User: The target is an O-methyltransferase from Rhodococcus: MTTPGPISATETRLAGTFDERSAGDKLASVMARTVGAKRVLIVDPVDGESTAHAVRAVGPRGRVVTLVATEAAADTVRSSLDEELAARVDLMVGEPLTTLARIRADDDSLFGVIDLHLRRIARDGPVDAGAQYVEWALVLGRPGTVLIADGVVGDGAVDTDGPAGDTLRAMLNLVAAHPRLDGTAVQTVGVHGRDGLLLAVITD

The starting nanobody, numbered sequentially like the target, is: QVQLVESGGGLVQPRGSLRLSCAASGFPVSDAIVSWYRQAPGKEREMVSTISGYTGSTNYSDSVKGRFTISRDNAKNTVYLHMNSLKPEDTAVYYCNAALGRGSPWGQGTQVTVSS

Model: All structures and effects on binding described here are computed predictions, not measurements.

User: What happens with Ser57Asp and Asn59Thr in the nanobody's CDR2, plus Asn97Ser and Ser104Asn in CDR3?

Model: Predicted binding is greatly reduced, so the starting design remains the running best. Originally, Ser57 hydrogen-bonds to target Asp128, Asn59 to target Gln132, and both Asn97 and Ser104 to target Arg104. The variant has no reliable pose. An aspartate facing Asp128 could be repelled, but any of these substitutions may contribute.

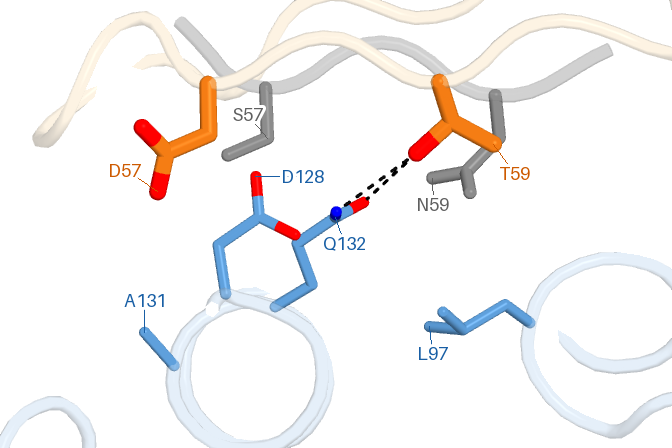
Ser57Asp and Asn59Thr near target Asp128 and Gln132, with old side chains gray, new ones orange and target residues blue. Only one of the repeated predictions is pictured each time, with dashes for its possible hydrogen bonds; the text follows the consensus of the predictions, so the two can differ.

User: What about Tyr54Phe with Thr55Asp, both in CDR2?

Model: This design ranks far lower and cannot be placed confidently. In the running best, both residues hydrogen-bond to target Glu135, and the Tyr54 ring also lies against target Leu174 and His178. Replacing threonine's hydroxyl with a negative charge beside Glu135 is plausibly unfavorable, though the pair cannot separate that from the ring change.

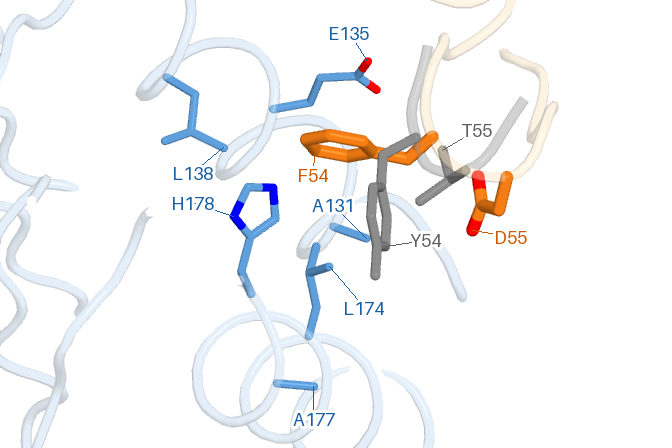
Tyr54Phe and Thr55Asp with target Glu135, Leu174 and His178.

User: And Ala99Glu in CDR3?

Model: Predicted binding is improved, making this the running best. Ala99 rests against target Arg104 and Val139. Glutamate keeps those contacts, reaches target Trp136 and forms a salt bridge with Arg104, a likely source of the gain. Elsewhere, nanobody Thr55 trades its backbone hydrogen bond to target Glu135 for a bond to Asp128, while Ile33 and Tyr54 lose some packing.

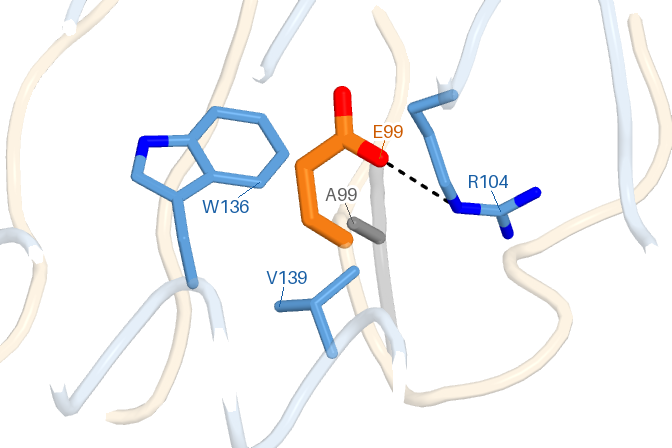
Ala99Glu with target Arg104, Trp136 and Val139.

User: How does a design with Ser35Asp in CDR1, Tyr54Leu and Ser57Glu in CDR2, and Arg102Thr in CDR3 fare?

Model: It is predicted to bind much worse, and no dependable pose emerges. Ser35 and Arg102 only graze the target beforehand, whereas Tyr54 contacts target Leu174 and Ser57 bonds to target Asp128. Losing the ring or again placing an acid near Asp128 might be responsible.

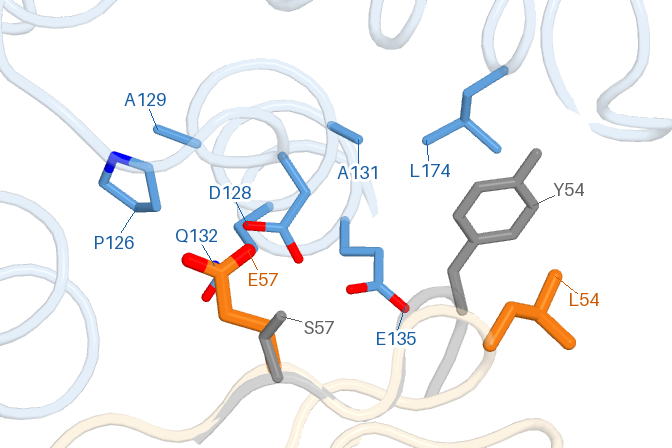
Tyr54Leu and Ser57Glu laid onto the earlier design's pose, near target Asp128, Glu135 and Leu174.

User: Suppose the substitutions are Ile33Tyr in CDR1, Tyr54Trp, Ser57Tyr and Arg102Tyr?

Model: Together they are expected to reduce affinity sharply. In the running best, Ile33 sits against target Glu135 and Trp136, and the small Ser57 bonds to Asp128. Large rings could crowd these places, but with no trustworthy pose for the variant, that is only an inference.

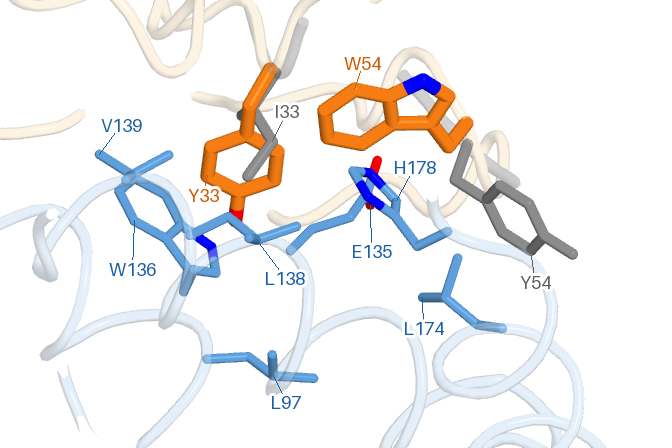
Tyr54Trp and Ile33Tyr laid onto the earlier design's pose, near target Glu135, Trp136 and Leu174.

User: What does Tyr54Phe do alone?

Model: Predicted binding is strongly reduced, and the pose becomes uncertain. Tyr54 uses its backbone to bond to target Glu135 and its side chain to touch Leu174. Phenylalanine lacks only the hydroxyl and should be able to do both, so the contacts do not explain this result.

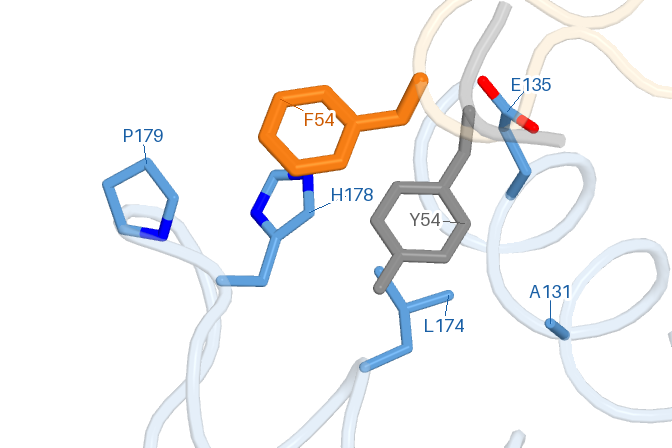
Tyr54Phe near target Glu135, Leu174 and His178.

User: And Tyr54Phe combined with Glu99Ala, Leu100Arg and Gly101Ser in CDR3?

Model: This design ranks far higher and becomes the running best. The pose shifts, and Phe54 keeps the bond to target Glu135 while extending its packing from Leu174 to the loop residues His178 and Pro179. Nanobody Thr55 returns from Asp128 to Glu135.

Ala99 gives up the salt bridge but still touches target Arg104 and Trp136. Where Leu100 and Gly101 made little contact, Arg100 and Ser101 bond to Arg104 through their backbones, and Ser101 also meets target Val139. No single substitution can take the credit, but the effect of Phe54 evidently depends on the accompanying CDR3.

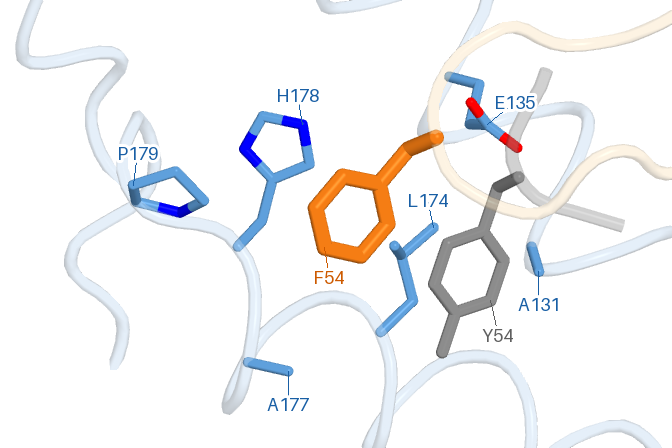
Tyr54Phe with target Glu135, Leu174, His178 and Pro179.

User: What comes of Ile33Phe with Gly53Lys, Phe54Val and Asn59Thr in CDR2?

Model: The design is predicted to bind far worse, with no convincing placement. Ile33 had been nestled against target Glu135, Trp136 and Val139, while Gly53 and Asn59 made only light contact. Phenylalanine may be too bulky at 33, and valine too short to cover the patch that Phe54 occupies.

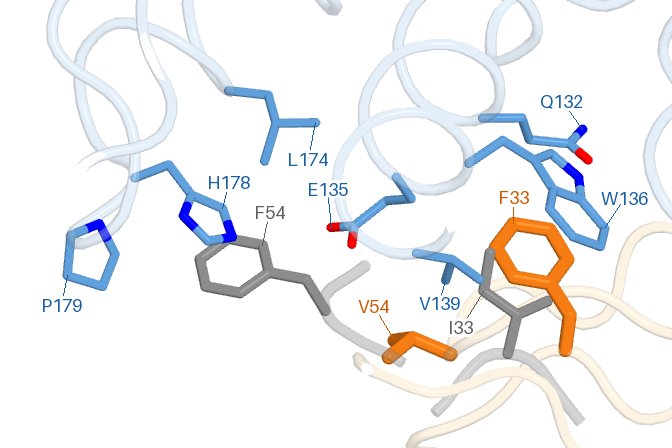
Ile33Phe and Phe54Val near target Trp136, Val139, Leu174 and Pro179.

User: How about Ile33Met, Ser35Asp, Phe54Asn and Arg100Trp?

Model: Predicted binding is again greatly reduced, and the pose is unresolved. Polar asparagine seems a poor substitute for the ring against target Leu174 and Pro179. However, the design also alters Ile33's packing, adds a charge near target Trp136 and replaces a residue bonded to Arg104, so the cause stays open.

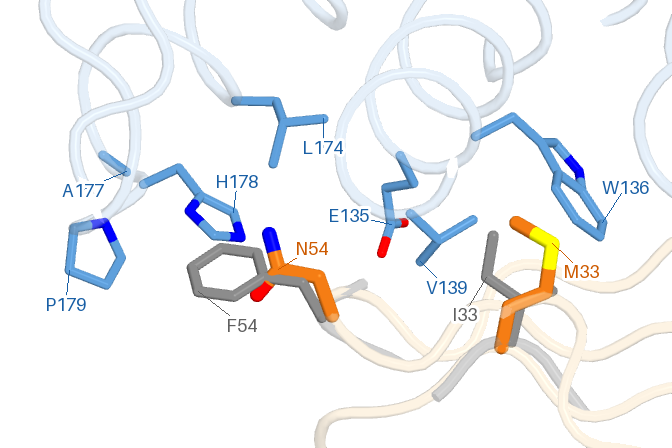
Phe54Asn and Ile33Met laid onto the earlier design's pose, near target Trp136, Leu174 and Pro179.

User: What is the effect of Gly53Ser, Phe54Tyr, Arg100Gly and Ser101Thr?

Model: This design ranks much lower. CDR2 looks well engaged: Ser53 gains hydrogen bonds to target Glu135, and Tyr54 retains phenylalanine's contacts. In CDR3, though, Gly100 and Thr101 lose the backbone bonds to target Arg104, and Thr101 leaves Val139. That suggests the loss arises in CDR3 and outweighs the extra bonding in CDR2.

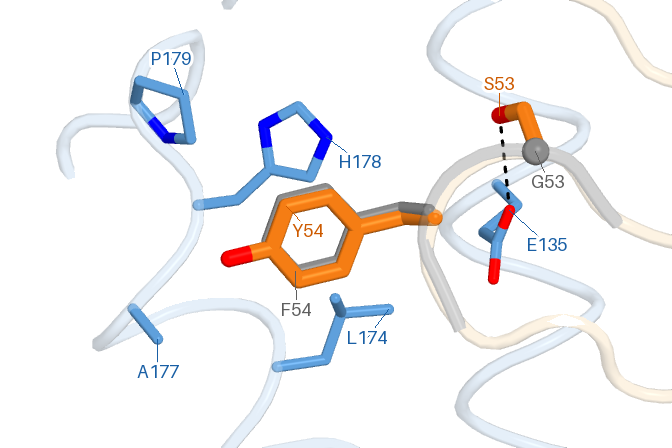
Phe54Tyr and Gly53Ser with target Glu135, Leu174 and His178.

User: And Ser101Gly by itself?

Model: It is expected to reduce affinity. Serine's backbone bond to target Arg104 and its packing against Val139 fade to glancing contact, although nanobody Gly103 picks up a bond to Arg104. This isolates a benefit of Ser101, perhaps because it both reaches Val139 and leaves the loop less flexible than glycine does.

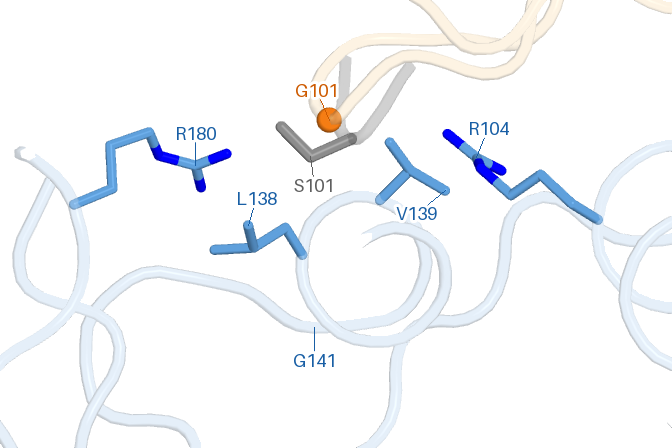
Ser101Gly near target Arg104 and Val139.

User: What do Ser52Thr in CDR2 and Arg102Thr in CDR3 do?

Model: The pair is predicted to bind better and is carried forward as the running best. Ser52 only brushes target Glu135, whereas Thr52 hydrogen-bonds to it and packs against it. Threonine's added methyl may help orient the hydroxyl. Nanobody Asn59 also gains contact with target Leu97, while Thr55 loses its packing on Glu135. Position 102 stays peripheral, so the contacts point toward Thr52 without proving it responsible.

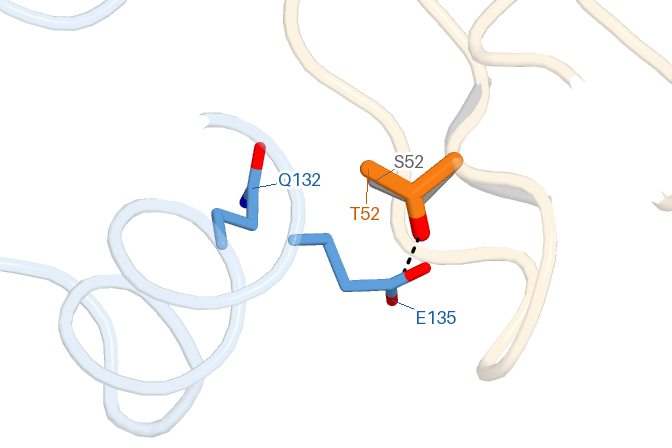
Ser52Thr with target Gln132 and Glu135.

User: Does Thr102Glu make a difference?

Model: Predicted binding is essentially unchanged, and the running best keeps threonine. Either residue merely skims target Arg104. The glutamate forms no salt bridge, so a complementary charge seems to offer little at the edge of the interface.

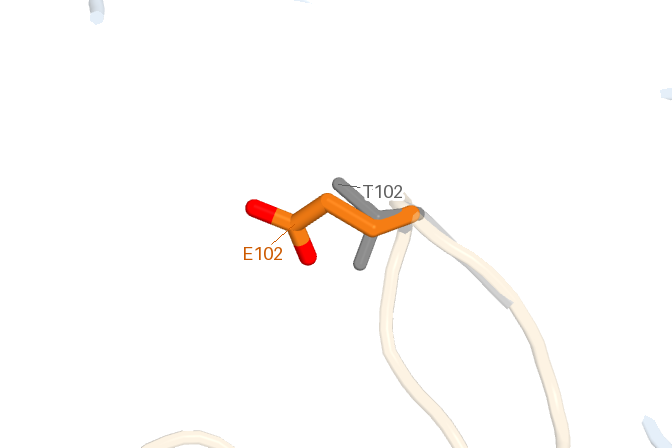
Thr102Glu, with no target residue close enough to be drawn.

User: What about Gly53Arg and Ser57Ala in CDR2 with Asn97Met and Ser104Asn in CDR3?

Model: Predicted binding is reduced by a wide margin. Arg53 keeps glycine's backbone bond to target Glu135 but adds no salt bridge. Asn104 preserves serine's contacts, and Met97 gains packing against target Arg104 and Ala105. However, Ala57 has no hydroxyl to bond to target Asp128, and nanobody Phe54 and Ser101 lose touch with target Pro179 and Val139, respectively. These losses may outweigh the new packing, though no one substitution is singled out.

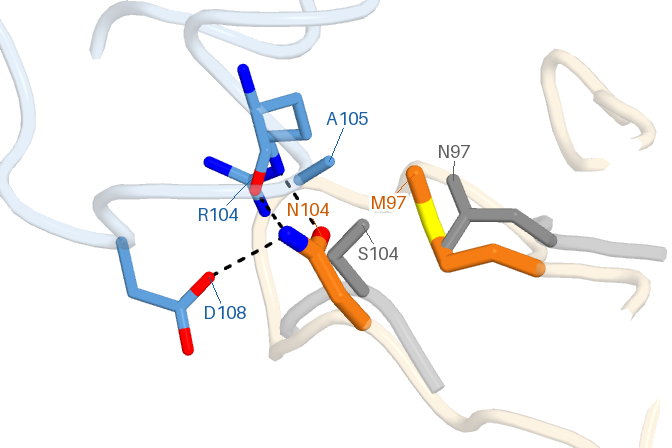
Ser104Asn and Asn97Met with target Arg104, Ala105 and Asp108.

User: And Thr55Arg in CDR2?

Model: The design ranks about the same, so Thr55 stays. Arginine retains the backbone bond to target Glu135 and exchanges threonine's side-chain hydrogen bond for packing against target Ala131 and Leu174. It makes no salt bridge, and the exchange appears roughly even.

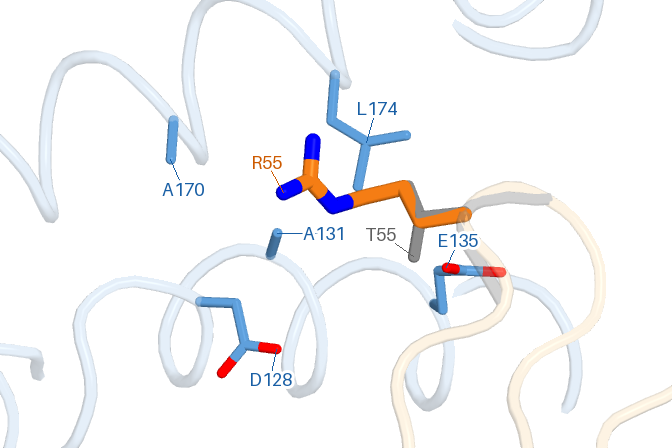
Thr55Arg with target Ala131, Glu135 and Leu174.

User: Which design is best overall?

Model: The one carrying Ser52Thr, Tyr54Phe, Leu100Arg, Gly101Ser and Arg102Thr, with alanine restored at 99. It is predicted to bind far better than the start, with a confidently modelled interface.

Its sequence is: QVQLVESGGGLVQPRGSLRLSCAASGFPVSDAIVSWYRQAPGKEREMVSTITGFTGSTNYSDSVKGRFTISRDNAKNTVYLHMNSLKPEDTAVYYCNAARSTGSPWGQGTQVTVSS

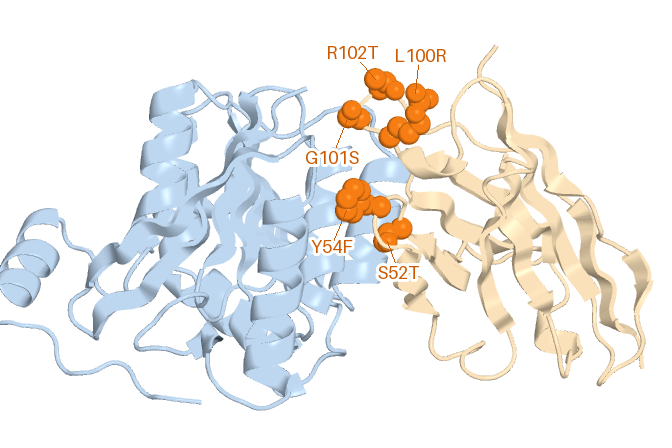
The final complex, with the target pale blue, the nanobody pale orange and side chains that differ from the start as orange spheres.

User: What does this target want from a binder?

Model: The predictions favor a hold on two helical residues of the target, Glu135 and Arg104. Glu135 takes hydrogen bonds from the nanobody's backbone at 53 to 55 and from threonine hydroxyls at 52 and 55, though arginine is tolerated at 55. Arg104 is held by the backbone at 100 and 101 and by nanobody Ser104. Serine is preferred to glycine at 101, while 102 accepts threonine or glutamate.

Around these, the favored design has Phe54 against target Leu174, His178 and Pro179, provided the matching CDR3 is present. Compact, nonpolar Ile33 and Ala99 cover target Trp136 and Val139, and Ser57 offers a hydroxyl to Asp128. Framework Tyr37, Met47 and Trp106 meet target Ala101, Thr98 and Ala105.

The predictions argue against acids at 55 or 57, aromatic rings at 33, nonaromatic residues at 54, and changes that loosen CDR3 from Arg104. Most of these cautions are tentative, because they come from designs with several substitutions.